Designing a minibinder against hydantoin racemase

The target is hydantoin racemase from Pseudomonadota: MDYPVVGLAETGMLTACMVGKRFSIVSFARALAPWYRETVEWHQLVDRLASIRMPDTDFSNINDVQTEMQTTLVALAQSAVTEDQADVIVFGGAPLSGLVKEVIKEIPVPVIDCAAAAVMQLETLIRLQLRRPVAGTFRRPPAKPSTGLTSELARRIGHQDN

The starting binder is: DREMEVQELYALVNELHDRYPDSPKAQKYKRQADALYDQFKKNKGPKNLDRYADEMFDIVIKMIKEAN

Predicted starting complex, target first:
Amino acid sequence: MDYPVVGLAETGMLTACMVGKRFSIVSFARALAPWYRETVEWHQLVDRLASIRMPDTDFSNINDVQTEMQTTLVALAQSAVTEDQADVIVFGGAPLSGLVKEVIKEIPVPVIDCAAAAVMQLETLIRLQLRRPVAGTFRRPPAKPSTGLTSELARRIGHQDN
Amino acid sequence: DREMEVQELYALVNELHDRYPDSPKAQKYKRQADALYDQFKKNKGPKNLDRYADEMFDIVIKMIKEAN
């Protein structure tokens, strides 16, 4: 079956656009910042982006990472609200799944959990009986199903001219 | 790329498992996803990455359709 595929960042950003005017992406590693910038631009959401914020420091072990990361990411989210004028915070990346419920009261704007948003959006697309398009600019490649990333972003990264 | 895809799909499995804590089907699929993810961590060859992503996606779809 050719079920629709959604991305974590994709659904987080689109959900944020339903809730506020400008969103900031807060994630855990600076190496991801260029990827998030490319993703925002590819989805044509630059005018909805307030900022992308990443921590400056490496975390030293797994226990420190969970506690230290939570404190750091909350501080980055709060700065995105006060300094970057974000209406919504998107916590980006699979390792941040579940963080929102722990910190929602510390952040004065809506906060998006990308994994939760992705699950609910995928359920919605399946319940609406939507399939990938077979015509137009976003059509699936012949004889091969789409990957788990957004199909268009994966094709652009993989050099879609062949 | 494909590694990120497997990681993101596994995050969806974990979200679904947390949503249905009393579902035996969700627990069954979570165990399958855990075994698959352990294989992914040990064997990341390009041929295996396509299989891991496809199988993890199938688990996500089954959880959505069967844990309701």
């Amino acid at each position: 079956m050719d079920y629709p595929v959604v991305g974590l960042a994709e659904t987080g950003m689109l959900t944020a656009c339903m809730v506020g005017k400008r969103f900031s992406i807060v994630s855990f590693a600076r190496a991801l910042a260029p990827w998030y910038r490319e993703t925002v631009e590819w989805h044509q959401l630059v005018d909805r982006l307030a900022s992308i914020r990443m921590p400056d420091t490496d975390f030293s072990n797994i226990n420190d990472v969970q506690t230290e990361m939570q404190t750091t990411l909350v501080a980055l989210a709060q700065s995105a609200v006060t300094e970057d004028q974000a209406d919504v915070i998107v916590f980006g990346g699979a390792p941040l799944s579940g963080l929102v419920k722990e910190v929602i009261k510390e952040i004065p704007v809506p906060v998006i959990d990308c994994a939760a948003a992705a699950v609910m959006q995928l359920e919605t697309l399946i319940r609406l009986q939507l399939r990938r398009p077979v015509a137009g600019t976003f059509r699936r490649p012949p004889a091969k199903p789409s990957t788990g990333l957004t199909s268009e972003l994966a094709r652009r990264i993989g050099h879609q001219d062949n | 790329d494909r590694e990120m895809e497997v990681q993101e799909l596994y995050a969806l499995v974990n979200e679904l498992h947390d949503r249905y804590p009393d579902s035996p089907k969700a627990q069954k699929y979570k165990r399958q996803a855990d075994a698959l993810y352990d294989q992914f961590k040990k064997n990341k060859g390009p041929k295996n990455l396509d299989r891991y992503a496809d199988e993890m996606f199938d688990i996500v779809i089954k959880m959505i359709k069967e844990a309701n």

Every structure and outcome here is a computed prediction, and none has been measured in an experiment.

After R19->M + F57->L, does the starting binder bind the target more or less avidly?

Prediction: Less avidly, it seems. In the starting binder, R19 on helix 1 forms a salt bridge with target E123, and F57 on helix 3 rests against target Y3 and V5. The variant cannot be placed reliably, so contacts cannot show which substitution is responsible.

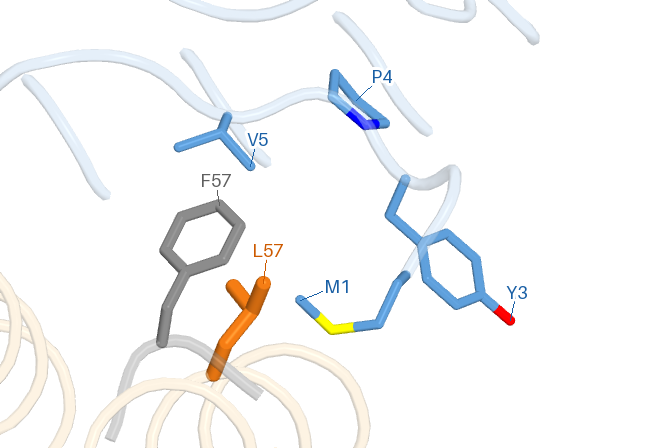
F57->L near target Y3, P4 and V5, with the old side chain gray, the new one orange and target residues blue. Throughout, dashed lines are the polar contacts of just the one model drawn; the text follows the consensus of the predictions, so the two can differ.

True or false: with F57->I alone, the binder no longer binds as well as the current lead.

Prediction: True, it binds less well. No dependable bound arrangement emerges. Branched isoleucine may be a poor replacement for a flat ring against target Y3 and V5.

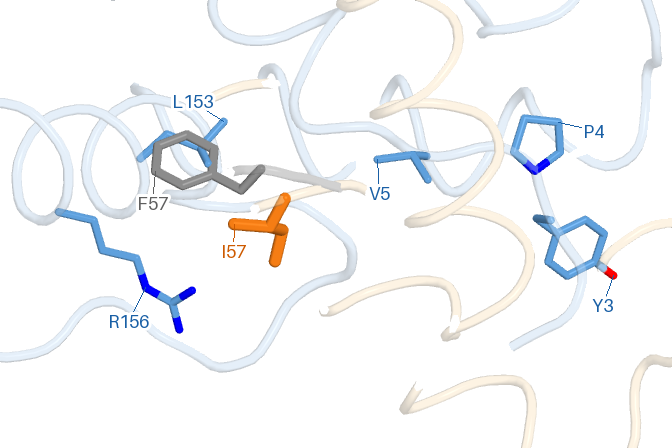
F57->I near target Y3, P4 and V5.

Does L12->F help or harm binding?

Prediction: It harms it greatly. Binder L12, on helix 1, nestles among target L8, A115, A118 and V119. With phenylalanine the binder has no clear position, perhaps because a bulky, rigid ring does not fit this nonpolar patch.

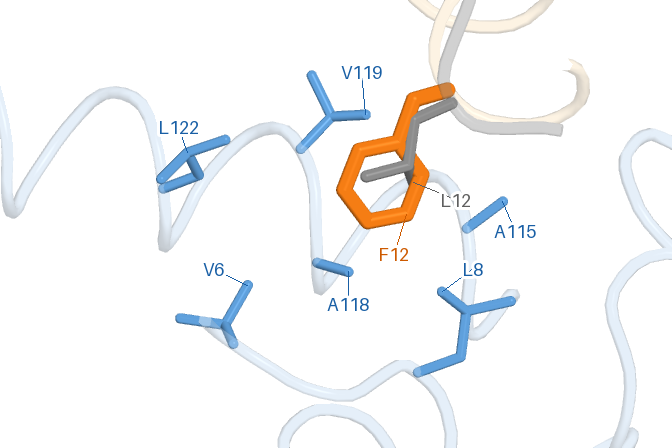
L12->F among target L8, A115, A118 and V119.

After A11->D, is binding more or less avid?

Prediction: Less avid. Binder A11, on helix 1, only grazes target A94, S97 and A115, and the variant's placement is uncertain. A negative charge may be costly beside this largely nonpolar surface. The starting design remains the current lead.

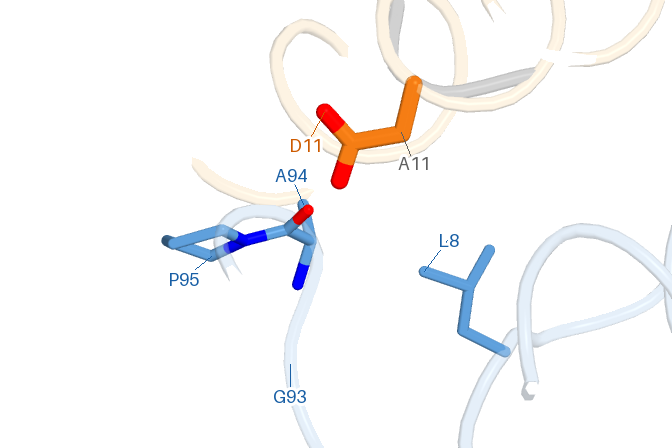
A11->D near target L8, G93, A94 and P95, with the variant laid onto the earlier pose.

True or false: with E15->Y + F57->H, the binder no longer matches the current lead.

Prediction: False; it binds far better and becomes the current lead. On helix 1, binder E15 sits close to the like charge of target D113. Tyrosine removes that pairing while still touching target A116 and V119. Binder H57 keeps a ring against target Y3 and V5 and adds a hydrogen bond to the backbone of target P4. The binder also shifts. Either substitution could contribute, and this variant does not separate them.

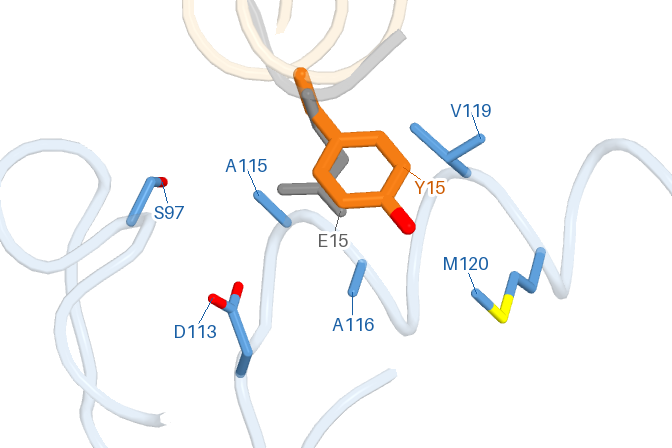
E15->Y near target D113, A115, A116 and V119.

Does E5->R + V60->I help or harm binding?

Prediction: It harms it. On helix 1, binder E5 brushes target V5, whereas arginine finds no lasting partner. Binder position 60, on helix 3, only skims target L122 either way. The binder moves, bringing its I61 against target L122 but breaking the hydrogen bond from its E8 to the backbone of target L8, a loss that may matter.

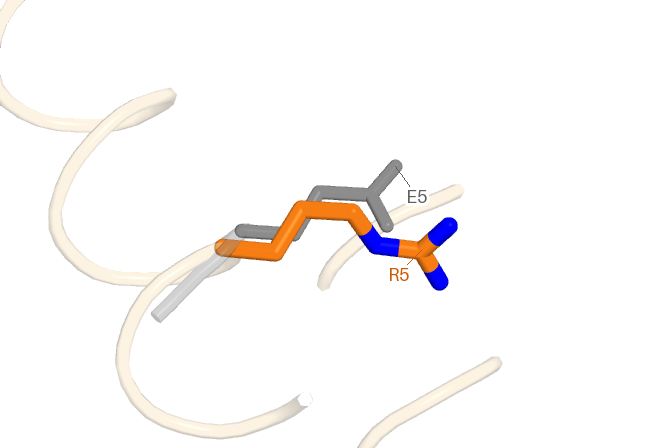
E5->R, with the old binder laid onto the new pose and no target residue close enough to draw.

After Y15->M, does the binder hold the target more or less avidly?

Prediction: Less avidly, it seems. Methionine retains tyrosine's contacts with target A116 and V119 and adds A115, while binder I61 reaches target L122. These contacts do not explain the decline, though the broad aromatic ring may suit this surface better.

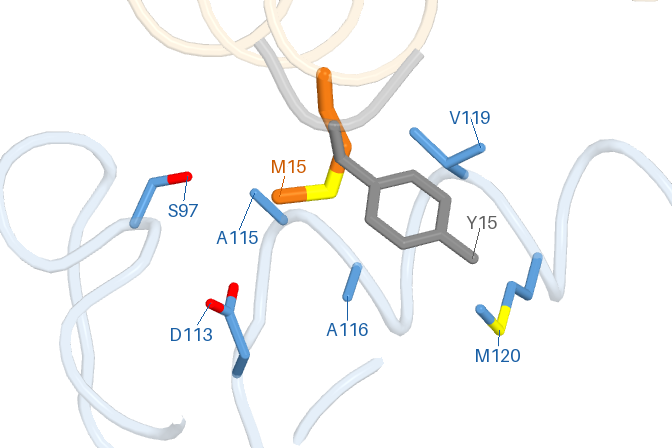
Y15->M near target A115, A116 and V119.

True or false: with Y15->I + K65->V, binding falls short of the current lead's.

Prediction: True, by a wide margin. Binder I15 touches target A115 and V119 but gives up A116. On helix 3, binder K65 lies against target Y3 and hydrogen bonds to it, while valine merely grazes target Y3 and I126. Losing the ring and losing the bond may both count.

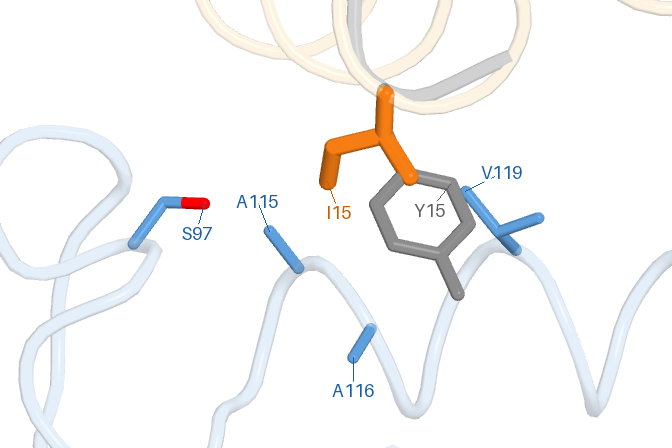
Y15->I near target A115, A116 and V119, with the old binder laid onto the new pose.

Is binding helped or harmed by H57->Y + K65->I?

Prediction: Harmed, and badly. Binder Y57 still meets target V5 and hydrogen bonds to the backbone of target Y3 as well as P4. Binder I65 stays against target Y3, but its side chain cannot hydrogen bond. Binder E8 also loses its bond to target L8, and binder I64 leaves target I126. Together these losses may outweigh the new bond.

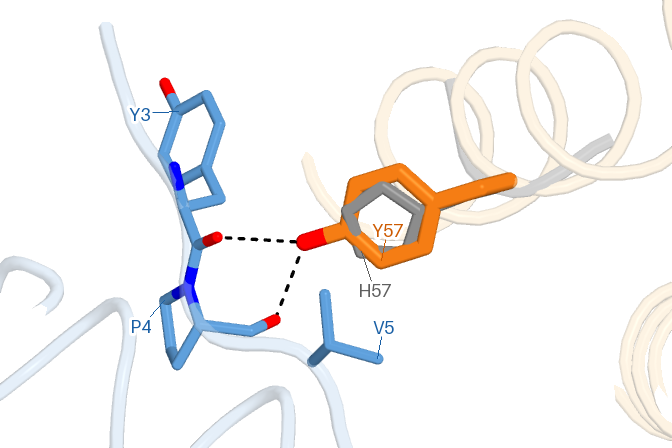
H57->Y beside target Y3, P4 and V5.

After R19->N, is binding more or less avid?

Prediction: Apparently neither, and the current lead stays. The salt bridge to target E123 disappears, and asparagine hardly reaches target K101. As the binder shifts, its Y20 meets target V119 and its I61 meets target L122, which may compensate.

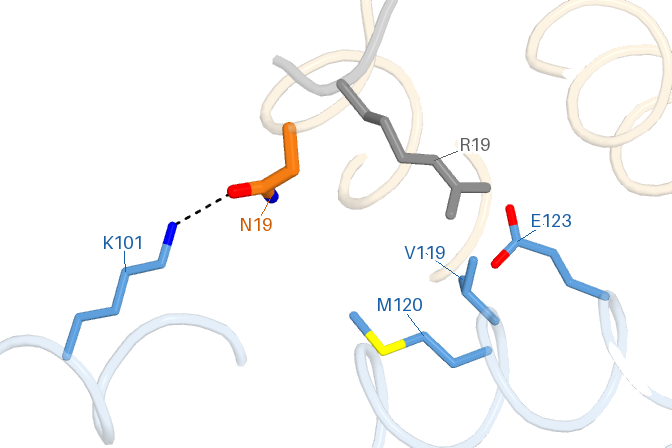
R19->N near target K101, V119, M120 and E123.

True or false: with V60->M + K65->P, the binder no longer binds as well as the current lead.

Prediction: True, it binds less well. Binder M60 makes fuller contact with target L122, but P65 abandons target Y3, and proline may disturb the end of helix 3. In the shifted complex, binder E66 meets target R127 and the backbone of binder A67 bonds to target Y3. However, E66 also approaches the like charge of target E123, which binder I64 no longer touches.

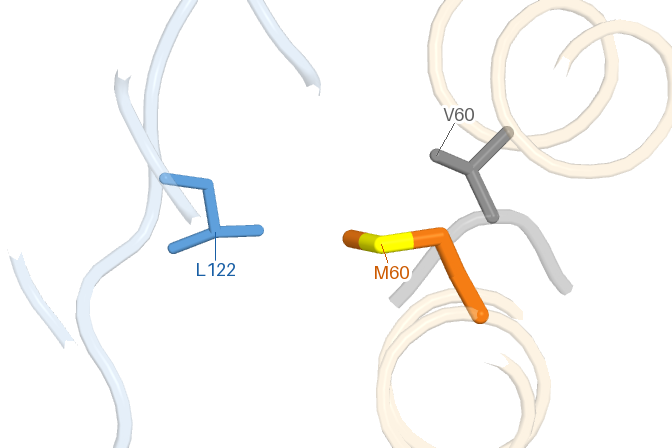
V60->M beside target L122.

Does L12->I + H57->Q help or harm binding?

Prediction: It harms it. Binder I12 keeps target L8, A118 and V119 but loses A115. Binder Q57 preserves the hydrogen bond to target P4 without the ring's contacts with target Y3 and V5, suggesting that the bond is only part of histidine's contribution. The binder shifts and its I61 gains target L122. Neither substitution can be blamed alone.

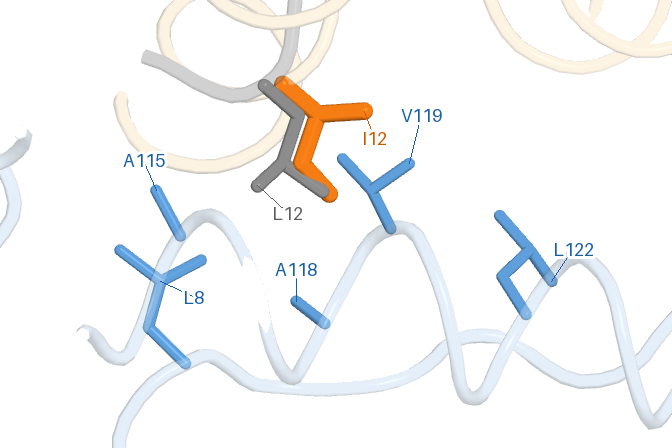
L12->I among target L8, A115, A118 and V119.

After L12->M, does the binder bind more or less avidly?

Prediction: More avidly, it seems, and this becomes the current lead. Methionine keeps target L8, A118 and V119 and trades A115 for L122, which binder I61 now touches too. A flexible, unbranched chain probably follows this patch better than leucine, isoleucine or phenylalanine.

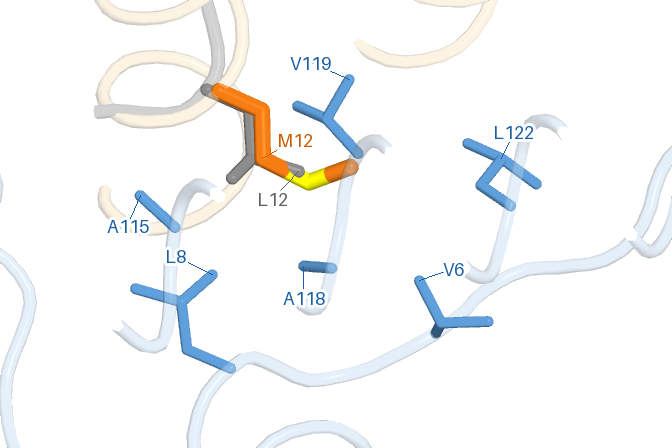
L12->M among target L8, A118, V119 and L122.

True or false: with D1->S + A11->Q, binding falls short of the current lead's.

Prediction: False; it binds about as well, and the current lead stays. In the binder's opening loop, D1 brushes target K144, while serine has no consistent contact. Binder Q11 keeps alanine's contact with target A94 and adds L8, and binder E5 settles against target V5, without evident net benefit.

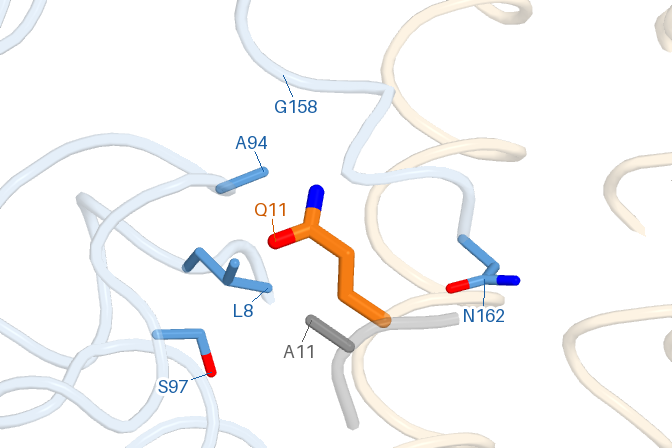
A11->Q near target L8, A94 and S97.

Does D1->S + E8->D help or harm binding?

Prediction: It helps, and both substitutions pass into the current lead. Binder S1 now forms a backbone-to-backbone hydrogen bond with target K144. On helix 1, the shorter D8 keeps the contact and backbone hydrogen bond with target L8 and adds target G7. Binder E5, A11 and M12 gain target V5, L8 and V6, respectively, suggesting a snugger helix. Neither substitution is tested alone, so the credit stays with the pair.

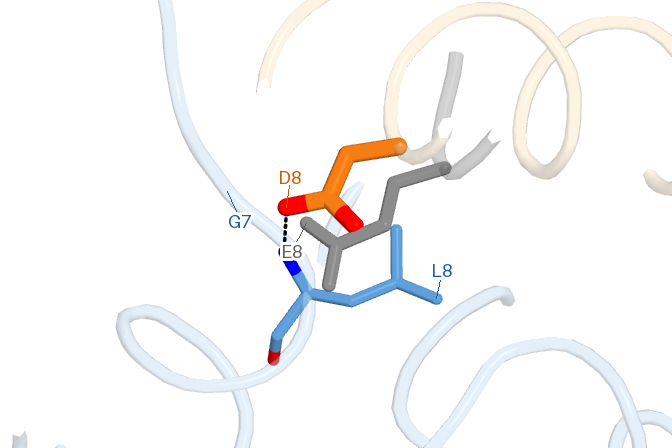
E8->D beside target G7 and L8.

After L16->E + I61->M, is binding more or less avid?

Prediction: Far less avid. Binder L16, on helix 1, leans on target V119, which glutamate scarcely reaches. On helix 3, binder M61 touches target Y3, L122 and I126, just as isoleucine does. Binder Y15 and R19 gain target M120 and binder I64 gains target V119, but binder E5 loses target V5, and D8 loses target G7 and its bond to target L8. A charge beside nonpolar V119 is a plausible cause, though it is not isolated.

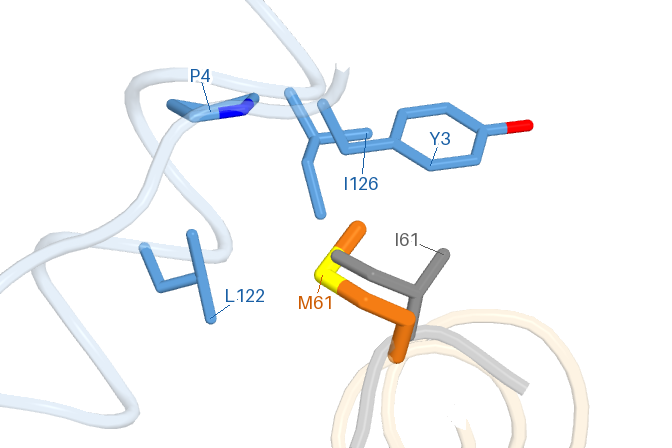
I61->M near target Y3, L122 and I126.

True or false: with N14->M, the binder no longer matches the current lead.

Prediction: False; binding looks unchanged, and the substitution is not kept. On helix 1, methionine turns a glancing contact with target N162 into a fuller one, and binder Y10 hydrogen bonds to the same residue. Contacts with this loop at the end of the target chain may be worth little.

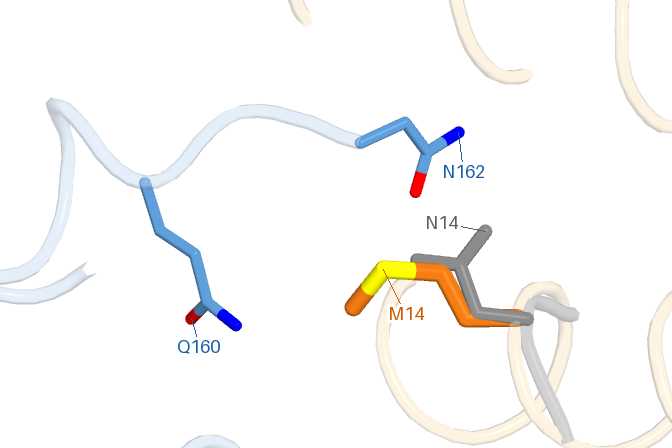
N14->M near target Q160 and N162.

The best design overall carries D1->S + E8->D + L12->M + E15->Y + F57->H and is predicted to bind far better than the start, with a confidently modelled interface. Its sequence is: SREMEVQDLYAMVNYLHDRYPDSPKAQKYKRQADALYDQFKKNKGPKNLDRYADEMHDIVIKMIKEAN

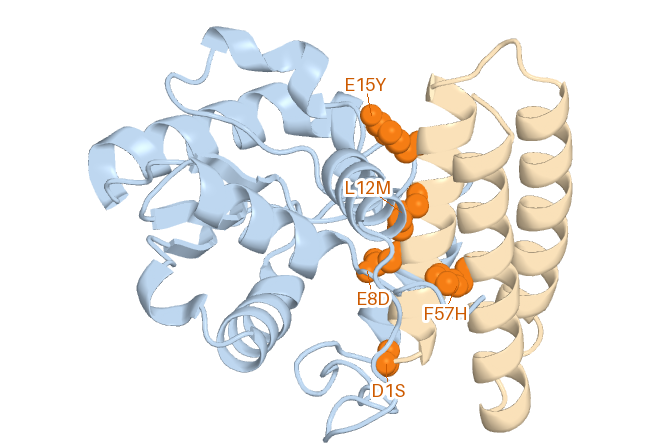
The final complex, with the target pale blue, the binder pale orange and side chains that differ from the start as orange spheres.

The predictions favor a binder that covers the target's nonpolar helical surface from A115 to I126. On binder helix 1, that means flexible methionine at 12, tyrosine at 15 and leucine at 16, all meeting target V119. On helix 3, isoleucines at 61 and 64 cover target L122 and I126.

Along the target's early residues, they favor side chains that combine close contact with a hydrogen bond: binder D8 to the backbone of target L8, binder H57 to the backbone of target P4, and binder K65 to target Y3. The salt bridge from binder R19 appears replaceable, and extra contacts from binder positions 11 and 14 bring no clear gain.

The predictions disfavor phenylalanine at binder position 12, aspartate at 11, methionine in place of tyrosine at 15, and isoleucine at 57. With less certainty, because the evidence comes from paired substitutions, they also argue against glutamate at 15 or 16 and against nonpolar replacements for binder K65.